Interviewer: The target is an Azospirillum tail fiber protein, possibly one domain of it: MLDSFFGQIALLAFDRVPKGFMKCEGQVLNYSIDKKFIPLYSLIGNRFGGNSARHEFNLPDLRGKSPVPEMCYMICVDGIYPEFDH

The starting nanobody, numbered sequentially, is: QVQLQESGGGSVQAGGSLRLSCVASGSVSSIFLMDWYRQAPGKQRELVAGIFLTDYTNYGDFVKGRFTISRDNAKNTVYLQMDSLKPEDTAVYYCAAYRLDENGDIEAYWGHGTQVTVSS

Modelled complex:
Amino acid sequence: MLDSFFGQIALLAFDRVPKGFMKCEGQVLNYSIDKKFIPLYSLIGNRFGGNSARHEFNLPDLRGKSPVPEMCYMICVDGIYPEFDH
Amino acid sequence: QVQLQESGGGSVQAGGSLRLSCVASGSVSSIFLMDWYRQAPGKQRELVAGIFLTDYTNYGDFVKGRFTISRDNAKNTVYLQMDSLKPEDTAVYYCAAYRLDENGDIEAYWGHGTQVTVSS
């Protein structure tokens, strides 16, 4: 349990954002402006929305979806790239 | 290390078609994006098309639906189908592949290029 995969969702008992994570609040990211988001985009694409022609994609919006109000969903935006069987 | 080999370039008259291929070898399991770029003499290298691991694609504005990028994962090969070719498409076309290095930084690998010449 040293690092998280890009796109991994964590439910945390606190709202201070760990390094490499963002809150799942439906944020719009642009992978041509900020190239660090390219690995995440390569995994989730426009599955949660965004304008692909403008190189935009959305994070999930999980506000209000936690089991209790004090918990926060967060997504790894800078982590380990998962390997898949081909 | 990743090695890329382009093929399929050549000469064609305006309105014609070509299909470029790029075969990747080496440490290919961690590649998350493959691009085609082109460079004409005296011009900057520009993005033609890219295909992500999830099969999402992007295209340079000049493509305007004339080119299609696709992938055959069983052969570790990316294709660029180029239709309705114009003299302005004359350039050396390069394949690029991207993976993360041991520090988590994006590392790019480039092929040697294949010449496309479109005559009027």
């Amino acid at each position: 349990m040293l690092d998280s995969f890009f796109g991994q969702i964590a439910l945390l008992a606190f709202d201070r954002v760990p390094k490499g994570f963002m809150k799942c609040e439906g944020q719009v990211l642009n992978y041509s402006i900020d190239k660090k988001f390219i690995p995440l985009y390569s995994l989730i694409g426009n599955r949660f929305g965004g304008n692909s022609a403008r190189h935009e994609f959305n994070l999930p919006d999980l506000r209000g979806k936690s089991p209790v109000p004090e918990m926060c969903y967060m997504i790894c935006v800078d982590g380990i790239y998962p390997e898949f069987d081909h | 290390q990743v090695q890329l080999q382009e093929s399929g370039g050549g000469s064609v008259q305006a309105g014609g078609s070509l299909r470029l291929s790029c075969v990747a070898s080496g440490s290919v399991s961690s590649i998350f994006l493959m691009d085609w770029y082109r460079q004409a003499p005296g011009k900057q290298r520009e993005l033609v098309a890219g295909i992500f691991l999830t099969d999402y694609t992007n295209y340079g504005d000049f493509v305007k639906g004339r080119f299609t990028i696709s992938r055959d994962n069983a052969k570790n090969t990316v294709y660029l189908q180029m239709d309705s070719l114009k003299p302005e498409d004359t350039a050396v076309y390069y394949c690029a592949a991207y993976r993360l290095d041991e520090n988590g930084d994006i590392e790019a690998y480039w092929g040697h290029g294949t010449q496309v010449t479109v005559s009027s």

Designer: Every structure and effect described here comes from prediction, with nothing measured.

Interviewer: What happens when the binder takes L33→Y and N58→G?

Designer: L33 grazes target I38, and N58 hydrogen-bonds to target Y31. The pair is expected to reduce affinity sharply, and no reliable complex emerges. Tyrosine may crowd I38, while glycine gives up the hydrogen bond.

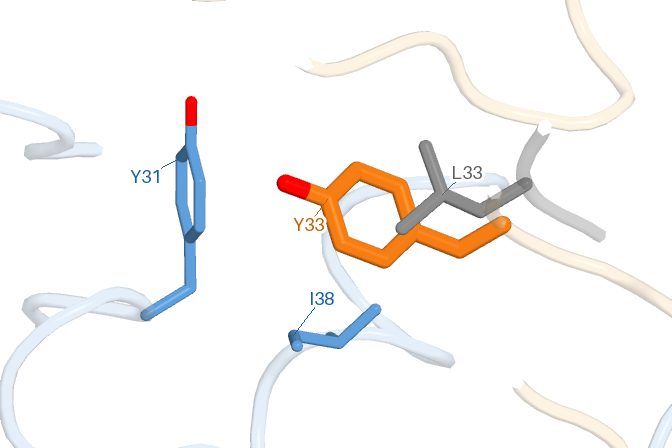
Binder edit L33→Y near target Y31 and I38, with the old side chain gray, the new one orange and target residues blue. These views use one predicted model apiece and draw its polar contacts as dashes; the text counts only contacts that most of the models share.

Interviewer: How about F32→G with Y56→R?

Designer: F32 rests against target I38, P39, S42 and Y81. Y56 lies on target Y41, G45 and N46, bonding to the N46 backbone. A large drop in affinity is expected, with the placement uncertain. Removing two aromatic rings probably costs too much packing.

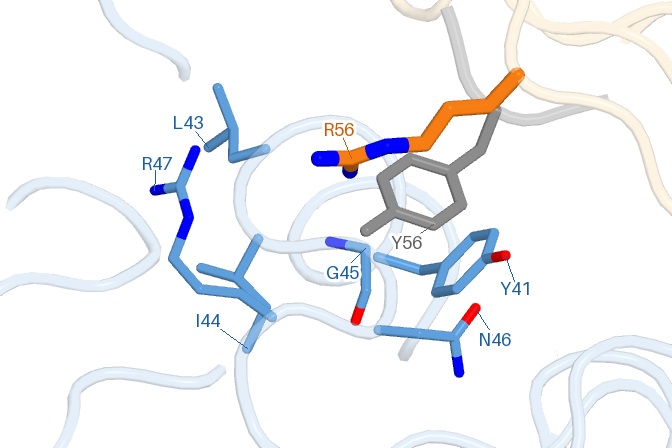
Y56→R beside target Y41, G45 and N46.

Interviewer: And F32→L with G104→Q?

Designer: F32 has those same four partners, while G104 in CDR3 has no stable contact. This design is expected to enhance affinity and becomes the parent sequence. The binder shifts: L32 keeps target I38, P39 and Y81, and Q104 reaches target I80 and hydrogen-bonds to the Y81 backbone. That added anchor plausibly offsets contacts lost at binder L53 and T54.

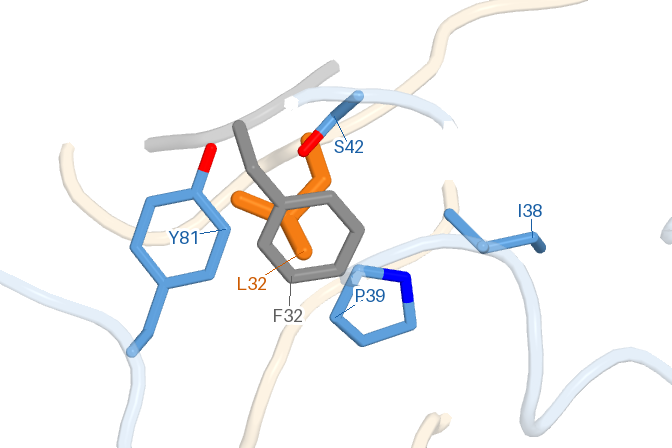
F32→L among target I38, P39, S42 and Y81.

Interviewer: What do S29→R, L53→V and Y98→W do?

Designer: S29 has no lasting partner, L53 brushes target Y81, and Y98 packs against target K35 and I38. Affinity is expected to rise, so all three carry forward. R29 stays unengaged, V53 skims target S42 and Y81, and W98 keeps the tyrosine's partners. Its broader ring may cover them better, though this design cannot apportion credit.

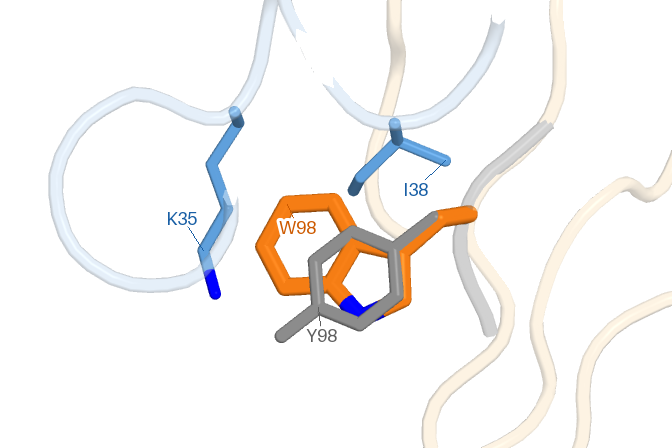
Y98→W against target K35 and I38.

Interviewer: Suppose we add N58→F and I106→L.

Designer: N58 bonds to target Y31 and touches H55, while I106 sits on target K35, I38 and P39. These edits are expected to reduce affinity. F58 packs against both rings without the hydrogen bond, and L106 loses P39. Those losses may outweigh new contacts elsewhere.

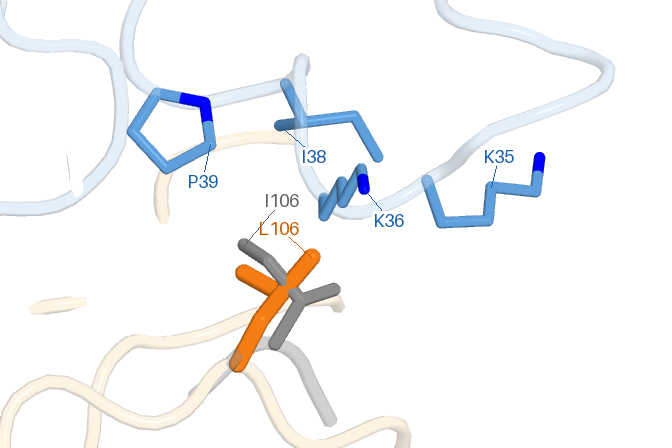
I106→L near target K35, I38 and P39.

Interviewer: What about Y56→D, N58→F and W98→Y?

Designer: Y56 now covers target Y41, S42, I44 and G45. N58 meets target Y31 and H55, and W98 meets target K35 and I38. Expected affinity falls steeply. F58 and Y98 keep those neighbours, but D56 hardly reaches Y41, and binder T54 lets go of target S42, suggesting a loosened CDR2.

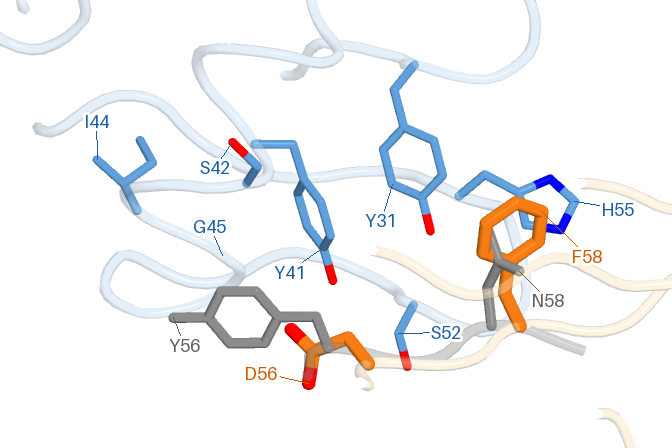
Y56→D and N58→F near target Y31, Y41 and H55.

Interviewer: And F52→A with V53→P?

Designer: F52 nestles among target Y31, Y41 and S42, while V53 lightly touches target S42 and Y81. This is expected to reduce affinity greatly. A52 retains only S42, and P53 has no steady partner. Alanine probably leaves a gap by the tyrosines, and proline may distort the loop.

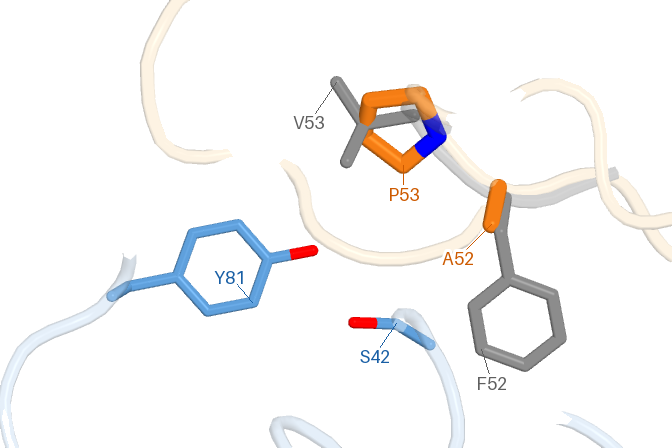
F52→A and V53→P near target S42 and Y81, with the old binder laid onto the new pose.

Interviewer: What if N58→F and W98→Y come without the edit at 56?

Designer: N58 again starts on target Y31 and H55, and W98 on target K35 and I38. A large loss of affinity is expected. The replacements keep those neighbours, but the Y31 hydrogen bond goes, and binder T54 and Y56 stop packing on target S42. Keeping Y56 apparently cannot rescue this pair.

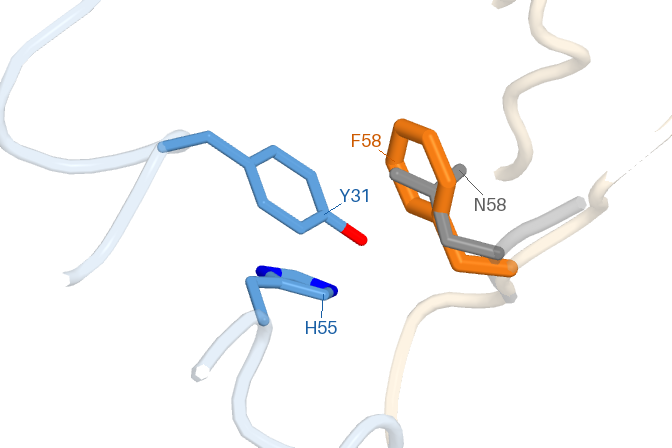
N58→F between target Y31 and H55.

Interviewer: How does N58→F fare with N103→L?

Designer: N58 holds target Y31 and H55, whereas N103 has no stable contact. The design is expected to reduce affinity substantially. F58 again trades a hydrogen bond for packing, and L103 finds no partner. The contacts hardly explain so large a drop.

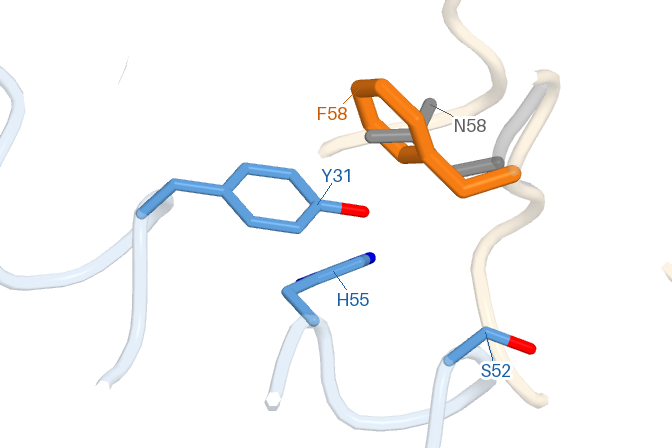
N58→F with target Y31, S52 and H55.

Interviewer: What about L32→Y and Y59→H?

Designer: L32 fits against target I38, P39 and Y81, and Y59 grazes target A53. Affinity is expected to fall sharply, with no dependable pose. Phenylalanine fits at 32 in the starting design, so tyrosine's hydroxyl could be the obstacle, but H59 may also matter.

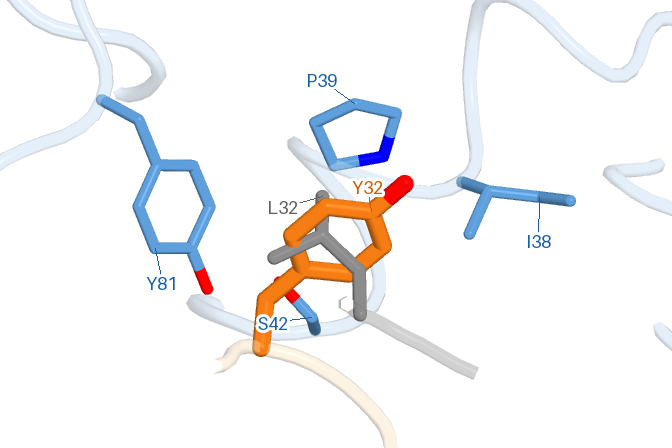
L32→Y among target I38, P39, S42 and Y81.

Interviewer: And V53→F with W98→R?

Designer: V53 skims target S42 and Y81, and W98 lies against target K35 and I38. The expectation is much lower affinity. F53 packs on Y81 and R98 keeps I38, but the arginine brings positive charge close to K35, where repulsion is likely.

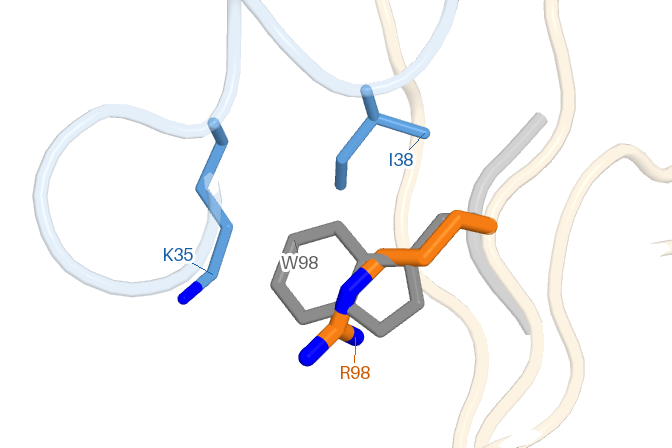
W98→R beside target K35 and I38.

Interviewer: What follows from T54→N and Q104→G?

Designer: T54 touches target S42 and bonds to its backbone, while Q104 holds target I80 and the Y81 backbone. Together they are expected to reduce affinity. N54 preserves the threonine's interactions, but G104 loses both partners, making the missing glutamine the likelier cause.

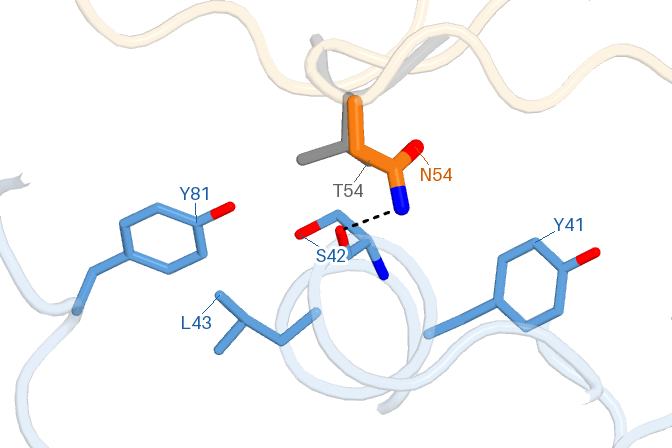
T54→N near target Y41, S42, L43 and Y81.

Interviewer: Take L32→S, V53→I and Y56→W.

Designer: L32 contacts target I38, P39 and Y81, V53 brushes target S42 and Y81, and Y56 spans target Y41, S42, I44 and G45. A steep decline in affinity is expected, and the binder has no convincing placement. Serine may be too short, or the enlarged CDR2 residues too bulky.

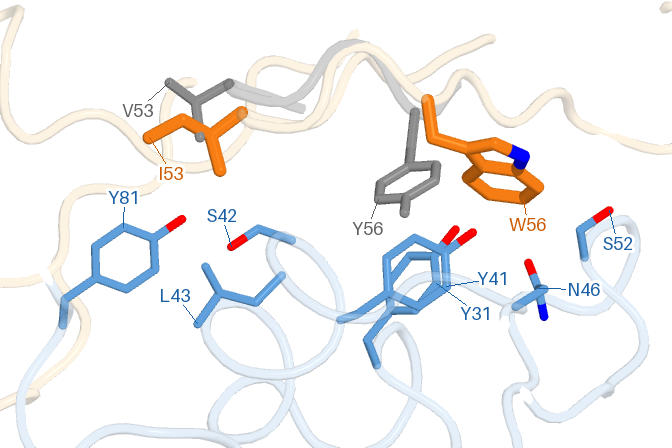
Y56→W and V53→I near target Y41, S42 and Y81, with the variant laid onto the earlier design's pose.

Interviewer: How about N58→D and W98→Q?

Designer: N58 engages target Y31 and H55, and W98 covers target K35 and I38. This pair is expected to reduce affinity. D58 keeps the Y31 bond but swaps H55 for target S52, while Q98 bonds to K35 and touches I38. That polar contact may not repay the lost ring.

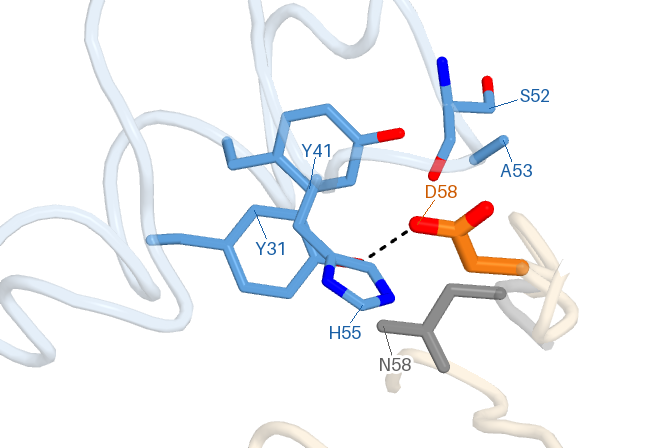
N58→D near target Y31, S52 and H55.

Interviewer: What about just Y56→D and N58→F?

Designer: Y56 lies across target Y41, S42, I44 and G45, and N58 meets target Y31 and H55. This combination is expected to enhance affinity, giving a new parent sequence. D56 hydrogen-bonds to Y41, and F58 packs on Y31 and H55. Binder T54 loosens from target S42, but binder D35 gains a salt bridge and Y37 a hydrogen bond, both to target K35.

The earlier design with these edits differs only by W98→Y, so tryptophan matters greatly here. F58 seems to need both D56 and W98, since every design pairing it with Y56 loses ground.

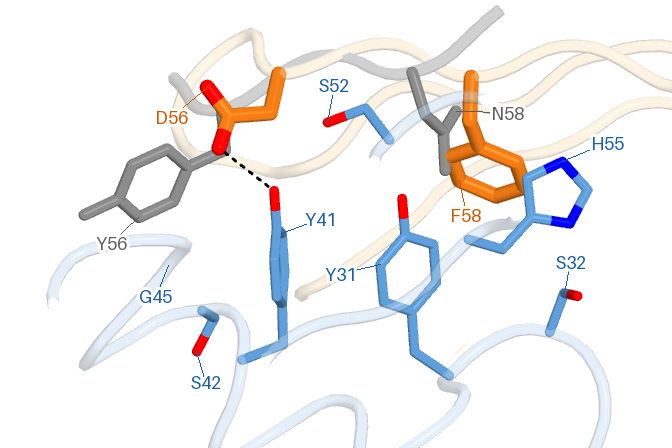
Y56→D and N58→F near target Y31, Y41 and H55.

Interviewer: From there, what do L32→Y and F58→Y do?

Designer: L32 packs against target I38, P39 and Y81, and F58 against target Y31 and H55. They are expected to reduce affinity heavily, leaving no trustworthy pose. Both introduce hydroxyls that may be hard to accommodate. Y32 again accompanies a large loss, though never alone.

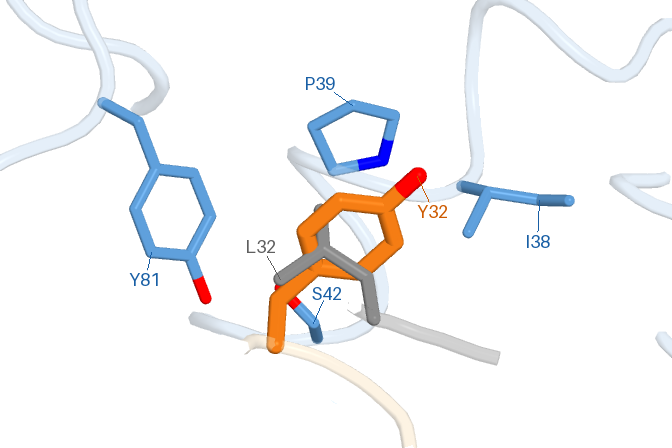
L32→Y facing target I38, P39, S42 and Y81.

Interviewer: And L32→K, T54→N and Y59→F?

Designer: L32 has those same three partners, T54 now only grazes target S42, and the Y59 backbone bonds to target H55. Affinity is expected to improve, and the parent sequence takes all three. K32 packs only on target Y81, probably through its long carbon chain, and F59 keeps the backbone bond. N54 restores packing and a backbone hydrogen bond at S42. That, with binder Q104 reaching target G79 and I106 regaining P39, may outweigh losing the D35 salt bridge.

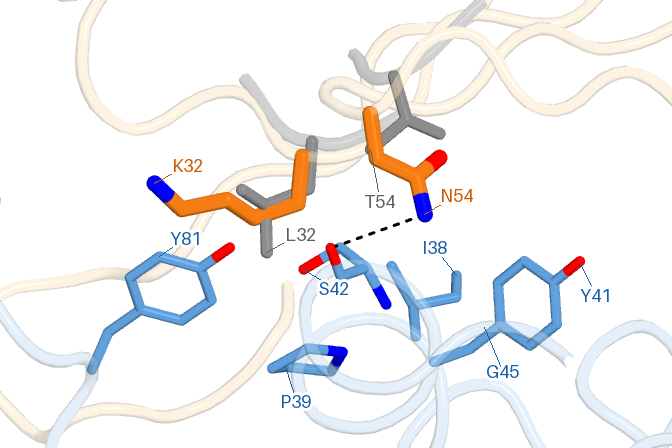
L32→K and T54→N near target I38, P39, S42 and Y81.

Interviewer: What about K32→A and D35→P?

Designer: K32 leans on target Y81, and D35 just reaches target K35. A large reduction in affinity is expected, with no settled pose. Alanine may fall short of Y81, and proline could disrupt the binder's strand.

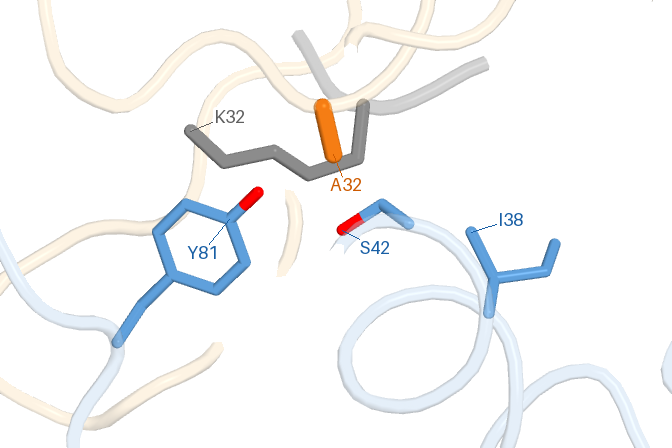
K32→A near target I38, S42 and Y81.

Interviewer: Which design comes out best overall?

Designer: The one completed by K32, N54 and F59, which also carries R29, V53, D56, F58, W98 and Q104. Its modelled interface is confident, and its expected affinity is far above the start: QVQLQESGGGSVQAGGSLRLSCVASGSVRSIKLMDWYRQAPGKQRELVAGIFVNDDTFFGDFVKGRFTISRDNAKNTVYLQMDSLKPEDTAVYYCAAWRLDENQDIEAYWGHGTQVTVSS

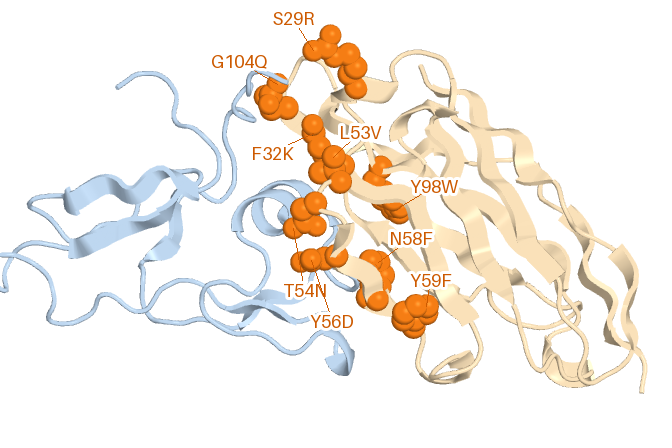
The final complex, with the target pale blue, the binder pale orange and side chains that differ from the start as orange spheres.

Interviewer: So what does this target want from a binder?

Designer: The predictions favor nonpolar cover for target K35, I38 and P39, supplied by binder W98, I106, L33 and L100, with framework Y37 bonding to K35. Around target Y31, Y41 and H55, they favor aromatic F52 and F58, the latter alongside D56 and W98. Polar side chains add anchors: N54 to the target S42 backbone, D56 to target Y41, and Q104 to the target Y81 backbone. Binder position 32 suits leucine or lysine reaching target Y81.

They disfavor tiny residues or tyrosine at 32, positive charge or a smaller side chain at 98, removing the ring at 52 or the glutamine at 104, and proline at 35 or 53. Most of these edits come in groups, so their individual effects remain inferences.